# Fitting a minibinder to a nucleotidyl transferase domain

This site poses a problem of mixed chemistry. Exposed hydrophobic side chains, which are best shielded from water, lie beside loop backbone and polar groups, which need hydrogen-bond partners if buried. A binder has to suit both with one surface.

The target is a nucleotidyl transferase domain-containing protein from Spirochaetota: MEIIILSGGLGTRLQKVVSSLPKPMAPVNGKPFLWYLLNYIGKFNISKIIFSIGYKSEIIRNFFGRAFNGIPLVYSVENEPLGTGGAIKKALARAEKESVLVQNGDTFFCIDYNRLFTCQQDSGLDAVIALKCMPEGSRYGAVLAGNSGLAEAFIEKGTAGSYINGGIYCLKKSALDAYGPEKFSIEKDYFPVQAENKKIGVSIFSGYFIDIGIPADYSRAQNEYQLLEQANL

The starting design is a 77-residue minibinder: MEKSLAEEAEEFLEELRPFISEDTYELLKEGLERAKGDKKGIIVVLMLMEYATYNPNVSEEEKRKRKERFEEFFRKL

Predicted complex (target, then binder):
């Protein structure tokens, strides 16, 4: 399997010495958060990792180089902000497989990547989204899922027991070919429209979830780094 | 003779080695080796090193000493 990691988020400043640090490079117990994500992903049969990075995010390339634990690292560089959808569309040009996993670089979601990949292959849908169940409701937008395994609607705020977009997808390489805009959000512009056309599948997971884009979650990661390091199915 | 930023960072990493996991040490060491000649890359590794020593089981005196050393280090930049 091949995986695209989206790495364009805002980072942490330290003493105004570095103007910004990409969020996936945020420190957790002396390692970048991205290291924990790569360490978990590397437990699966991954043949290539494609980093989608901004022009000012050369930090990721300079730190990780060309391989991680024997897995090739390839870099898709944005010359300007493209949004998540535009970034994925550009990074898909570096993929060789007909279907590609996509992972937000600031989210750790302990799922079975094989199950998500198989779900997309079996359905033949353009995309399948990994959903996380949120027992107490969420500040995140919710995804309404039908009995058919399709995403039915995207709403701004979920209730207790609702599902959220877990930040992991499996896409056909061709899924974005006919999508006209070069700059777009896959979450806000693409998925809702395609879900109305019954083209977006879902797969529900209950694994460990943390989003370091949220300050409370980043603080929690400092105390939970052993869970990140030792994460297994 | 004043030491380079890279040389100071390498010395500091060796001082931290007893307090961090071997996996963390090797990662930071490789990061420093790749960052030679790149001031921004060395600063990123220094930030990771500081966080590696921030642990609730470390004494408040040791935390303060490490914080002061990092502040002095970054003040030179």
């Amino acid at each position: 399997m091949e995986i695209i990691i989206l790495s364009g988020g805002l980072g942490t400043r330290l003493q105004k010495v570095v103007s910004s640090l990409p969020k996936p490079m945020a420190p957790v117990n002396g390692k970048p958060f991205l290291w924990y994500l790569l360490n978990y992903i590397g437990k699966f049969n991954i043949s290539k990792i494609i980093f989608s990075i901004g022009y000012k995010s050369e930090i990721i390339r300079n730190f990780f180089g060309r391989a991680f634990n024997g897995i090739p690292l390839v870099y898709s560089v944005e010359n300007e902000p493209l949004g998540t959808g535009g970034a994925i569309k550009k990074a898909l040009a570096r993929a060789e497989k007909e279907s590609v996993l996509v992972q937000n670089g600031d989210t750790f979601f302990c799922i079975d990547y094989n199950r998500l990949f198989t779900c997309q292959q079996d359905s033949g849908l353009d995309a399948v989204i990994a959903l996380k169940c949120m027992p107490e409701g969420s500040r995140y937008g919710a995804v309404l899922a039908g009995n058919s395994g399709l995403a039915e609607a995207f709403i701004e705020k979920g209730t207790a027991g609702s599902y959220i977009n877990g930040g992991i997808y499996c896409l056909k390489k061709s899924a974005l070919d006919a999508y006209g805009p070069e700059k777009f959000s896959i979450e806000k512009d693409y998925f809702p429209v395609q879900a109305e056309n019954k083209k977006i599948g879902v797969s529900i997971f209950s694994g460990y979830f943390i989003d370091i884009g949220i300050p409370a979650d980043y603080s929690r990661a400092q105390n939970e780094y052993q869970l990140l390091e030792q994460a297994n199915l | 003779m004043e030491k380079s930023l890279a040389e100071e960072a390498e010395e500091f990493l060796e001082e931290l080695r007893p307090f961090i996991s071997e996996d963390t040490y090797e990662l930071l060491k490789e990061g420093l080796e790749r960052a030679k000649g790149d001031k921004k890359g060395i600063i990123v590794v220094l930030m990771l090193m500081e966080y590696a020593t921030y642990n609730p089981n470390v004494s408040e005196e040791e935390k303060r000493k490490r914080k002061e050393r990092f502040e002095e280090f970054f003040r030179k930049l």

Every structure here, and every verdict on whether binding rises, falls or holds, comes from computation rather than measurement. Each step makes one or two replacements in the running best, which at first is the starting design.

## Around the target's N29–K31 loop

Step 1. What happens to binding in the L28M, A52I variant?

Result: It likely goes down. Binder L28, in helix 2, only grazes target G30, and A52, in helix 3, grazes target N29 and G30. The variant has no reliable modelled pose. Isoleucine may crowd the loop, but neither replacement is tested alone.

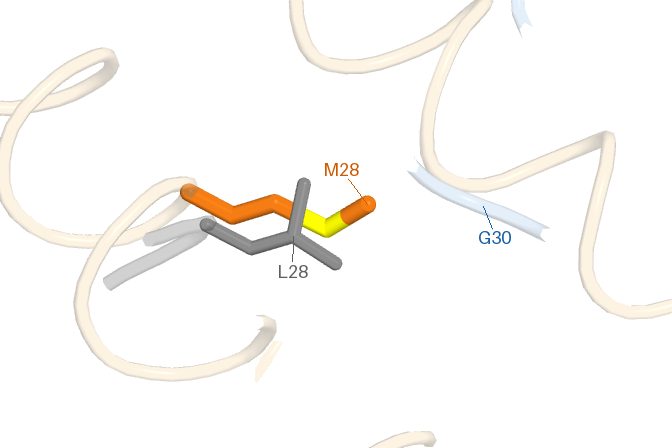
L28M near target G30, with the old side chain gray, the new one orange and target residues blue. Each close-up shows one of several predicted models, with close polar atoms joined by dashes; the description keeps to bonds found in a majority of the models.

Step 2. Does the L27Y variant show enhanced affinity over the running best?

Result: No, predicted affinity is greatly diminished. Binder L27, in helix 2, rests against target K31, W35 and F63. With tyrosine, the complex cannot be modelled with confidence. A rigid, hydroxyl-bearing ring may fit this largely nonpolar patch less well than leucine.

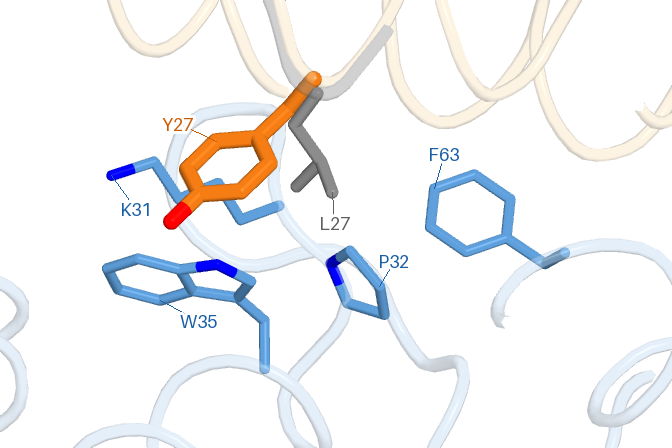
L27Y laid onto the earlier design's pose, beside target K31, P32, W35 and F63.

Step 3. Following S21N and A52H, how does the binder compare with the running best?

Result: It is predicted to bind far worse. Binder S21, in a loop, only brushes target K31, and again no dependable pose emerges. Both variants that enlarge binder A52 lose ground, which suggests limited room there, though each carries another replacement.

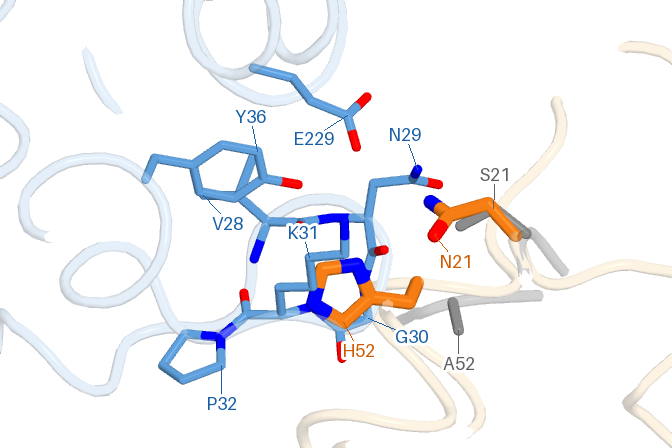
A52H and S21N laid onto the earlier design's pose, near target N29, G30 and K31.

Step 4. What consequence does Y51S have for binding?

Result: Predicted binding becomes much stronger. Binder Y51, in helix 3, lies against target P27. Serine keeps that contact and adds a hydrogen bond to the backbone of target G30. A short polar side chain probably lets the helix approach the loop and satisfy a backbone group. Y51S is carried forward.

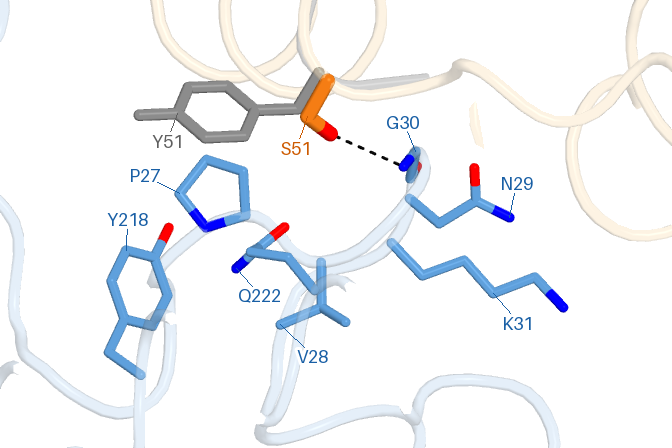
Y51S beside target P27, N29 and G30.

## Across the face of binder helices 2 and 3

Step 5. Suppose only variants that improve binding are worth making. Does L27A with M47S qualify?

Result: It doesn't; predicted binding goes down. Alanine at binder position 27 keeps target K31 and W35 but no longer reaches F63. Binder M47, in helix 3, sits against target L14 and Q15, which serine only skims. Reduced packing at both positions may outweigh a new hydrogen bond from binder T24 to target K31.

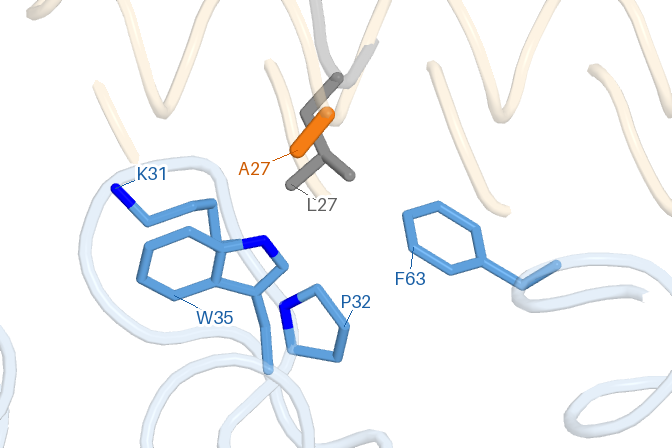
L27A beside target K31, W35 and F63.

Step 6. What happens to binding in the S51Y, Y54F variant?

Result: It likely drops steeply. Restoring tyrosine at binder position 51 removes the hydrogen bond to target G30. Binder Y54, in a loop, makes a backbone hydrogen bond to target N29 and touches Y225, whereas phenylalanine holds no lasting contact. Undoing step 4 could explain the drop, so the share of Y54F is uncertain.

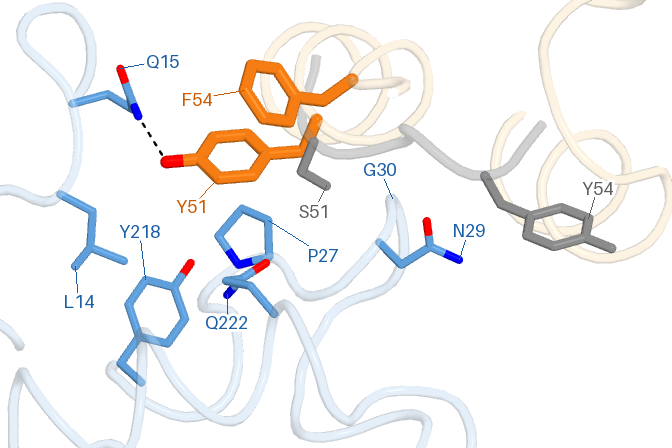
S51Y and Y54F near target P27, N29, G30 and Y218.

Step 7. Does the M47K variant show enhanced affinity over the running best?

Result: No, predicted affinity is comparable. Lysine gives up methionine's packing on target L14 and Q15, but lies against L21 and hydrogen-bonds to S20. Its long carbon chain and polar tip seem to make an even trade. The running best keeps M47.

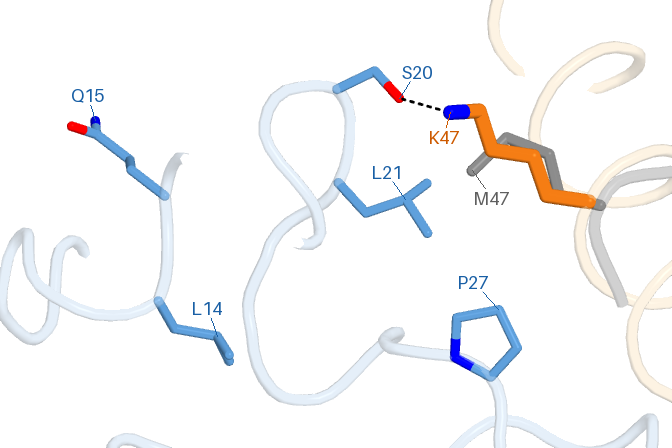
M47K among target L14, Q15, S20 and L21.

Step 8. Following L27A and F74H, how does the binder compare with the running best?

Result: It is expected to bind comparably. Alanine retains only target K31, while histidine, in binder helix 4, reaches target V17 where F74 has no stable contact. Binder D23 now meets target W35, T24 hydrogen-bonds to K31, and R34 meets F64. These gains may offset the missing leucine. Neither replacement is kept.

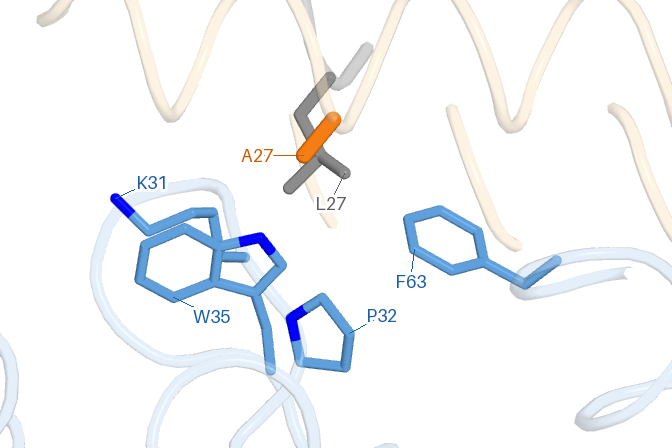
L27A beside target K31, P32, W35 and F63.

Step 9. What consequence do V44A and S51G have for binding?

Result: Predicted binding becomes weaker. Binder V44, in helix 3, leans on target I59, which alanine hardly reaches. Glycine at 51 loses the hydrogen bond to target G30, and binder L48 loses contact with target G30 and K31. Either replacement could be responsible, but smallness alone may not suffice at 51.

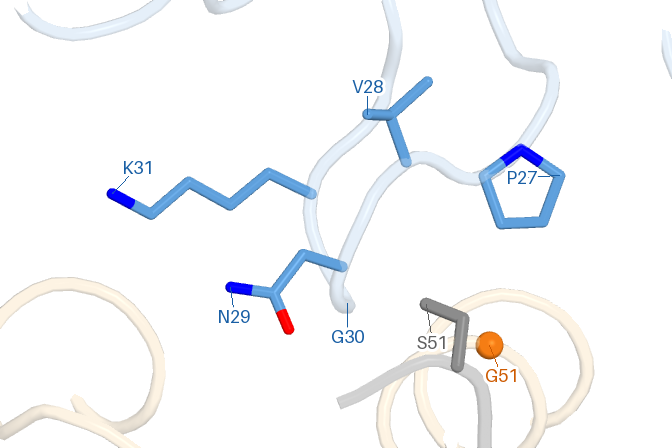
S51G beside target P27, N29 and G30.

## The rim and the hydrophobic patches

Step 10. If only improvements count, does F74I qualify?

Result: It doesn't; predicted binding is flat. Neither phenylalanine nor isoleucine at this helix 4 position keeps a steady hold on the target, so exchanging them plausibly matters little. F74 stays.

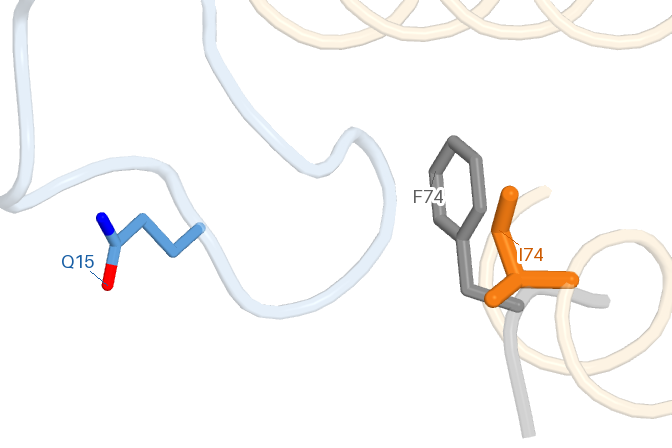
F74I with target Q15.

Step 11. What happens to binding in the L27K, L77P variant?

Result: It likely falls sharply, and the model finds no trustworthy pose. Lysine would put a positive charge beside target K31 and the rings of W35 and F63. Binder L77, the terminal residue, makes only glancing contact with target V17. That makes L27K the likelier cause, though it is not isolated.

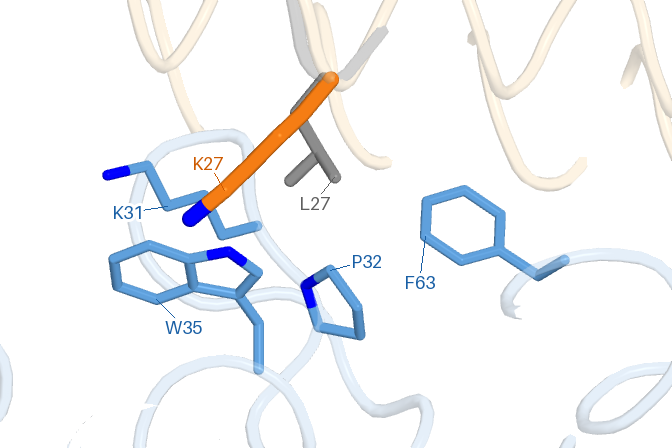
L27K laid onto the earlier design's pose, beside target K31, W35 and F63.

Step 12. Does the V44W variant show enhanced affinity over the running best?

Result: No, predicted affinity is greatly diminished. Valine touches target I59, whereas tryptophan also reaches L21, M25, P32 and F63 and hydrogen-bonds to the M25 backbone. These added contacts do not explain the loss. Strain from fitting so large a ring is one possibility.

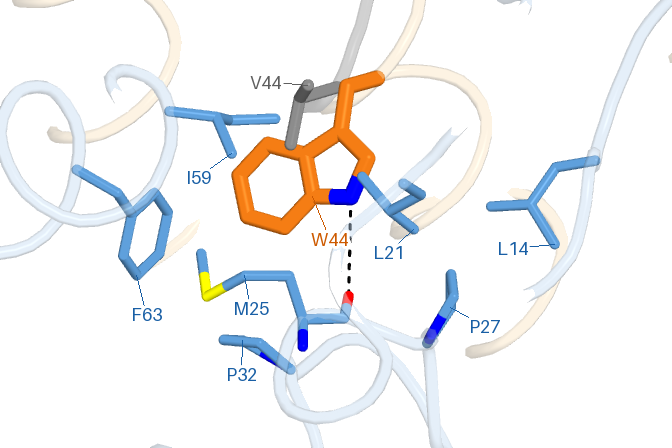
V44W among target L21, M25, P32, I59 and F63.

Step 13. Following S21E and I43F, how does the binder compare with the running best?

Result: It is predicted to bind better. In binder helix 3, I43 contacts target V17 and V18, and phenylalanine moves to L21, a suitable nonpolar partner. Glutamate just brushes target N29, where serine has no steady contact. Binder S51 gains a hydrogen bond to the target N29 backbone while leaving P27. The credit cannot be divided, and both replacements are carried forward.

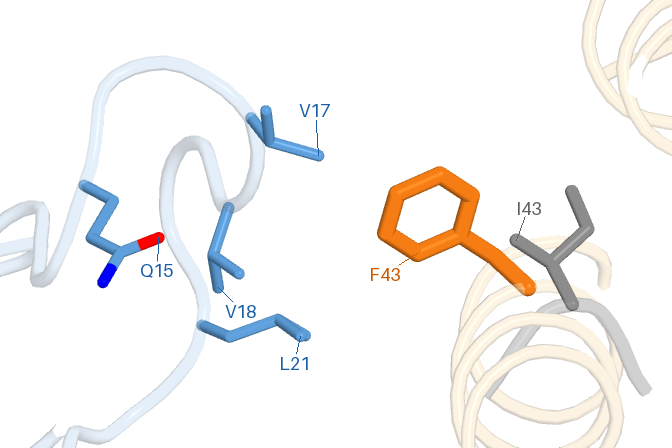
I43F near target V17, V18 and L21.

## Facing target N62 and F63

Step 14. What consequence does G31L have for binding?

Result: Predicted binding becomes much weaker. Binder G31, in helix 2, scarcely meets target F63. Leucine presses against it, but binder L27 loses F63, R34 loses target N62, and F43 loses target L21. The added bulk probably wedges the surfaces apart.

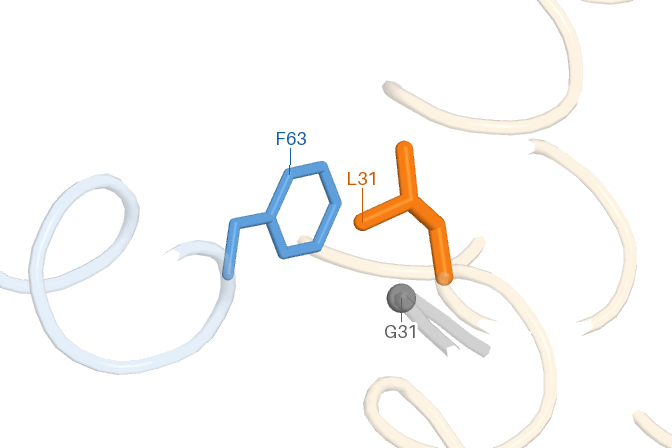
G31L beside target F63.

Step 15. With room only for improvements, does T24V with G41L qualify?

Result: It doesn't; predicted binding goes down. In binder helix 2, valine keeps threonine's contacts with target G30 and K31. In helix 3, leucine reaches target N62 and F63, where glycine has no steady partner. However, binder R34, F43 and V45 lose target N62, L21 and F63, respectively. The resemblance to step 14 points to G41L, without proving it.

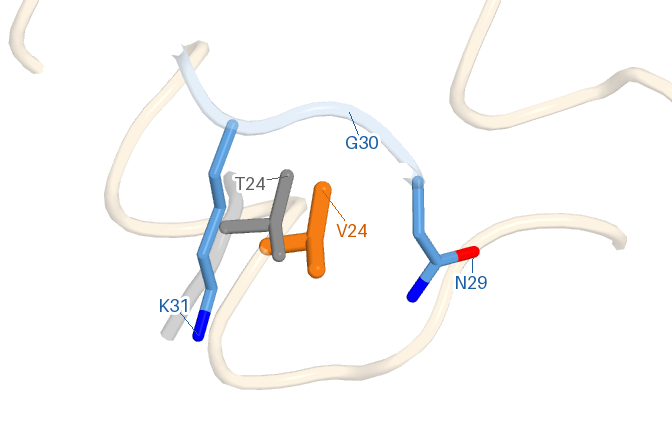
T24V beside target N29, G30 and K31.

Step 16. What happens to binding in the A35F variant?

Result: It likely goes down a long way. Binder A35, in helix 2, has no regular target contact. Phenylalanine lands on target N62 and F63, and the same contacts vanish as in step 15. The ring appears to displace packing that already suits the site.

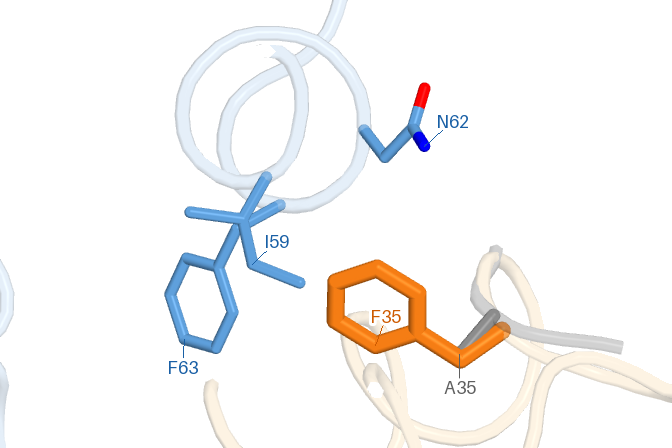
A35F near target I59, N62 and F63.

Step 17. Does the L27Y, T53S variant show enhanced affinity over the running best?

Result: No, predicted affinity is diminished. Tyrosine now has a modelled pose, keeping leucine's partners and adding target P32. Yet binder R34 loses target N62 and its hydrogen bond to the F63 backbone, and T24 loses target K31. Binder position 53, in helix 3, stays clear of the target with either residue. Given step 2, tyrosine is the likelier cause.

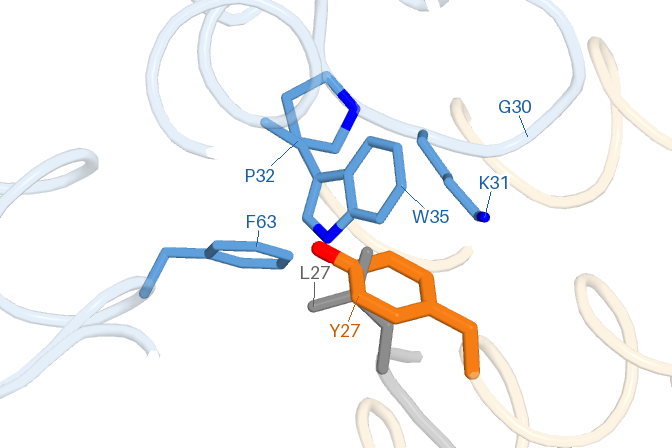
L27Y beside target K31, P32, W35 and F63.

## What this target wants from a binder

The overall best comes from step 13 and carries S21E, I43F and Y51S. It has a confidently modelled interface and is predicted to bind far better than the starting design.

Its sequence is: MEKSLAEEAEEFLEELRPFIEEDTYELLKEGLERAKGDKKGIFVVLMLMESATYNPNVSEEEKRKRKERFEEFFRKL

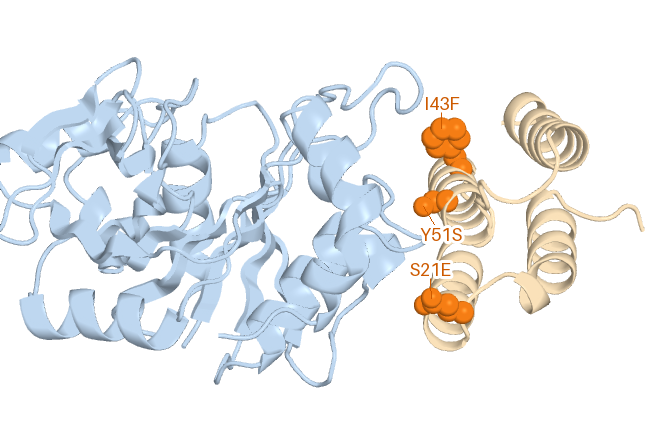
The whole complex, with the target pale blue, the binder pale orange and side chains that differ from the start as orange spheres.

The predictions most clearly favor a small polar residue at binder position 51, where serine hydrogen-bonds to the backbone of target N29 and G30. Around it they favor moderately sized nonpolar side chains: L27 against target K31, W35 and F63, V45 against F63, and L48 across P27, G30, K31, P32 and F63. Positions 45 and 48 are never varied, so their roles rest on contacts alone.

At the edges, the favored design has F43 on target L21, supported only together with E21. Binder R34 holds target N62 and the F63 backbone, D23 forms a salt bridge with target K31, and T24 rests on target G30 and K31. Position 47 accepts methionine or lysine, and position 74 appears tolerant.

The predictions disfavor tyrosine at 27 or 51, tryptophan at 44, and bulk at 31 or 35. With less certainty, they also disfavor lysine at 27 and larger residues at 41 or 52. Near target F63 especially, they favor keeping small residues small, since new contacts there repeatedly come at the cost of existing ones.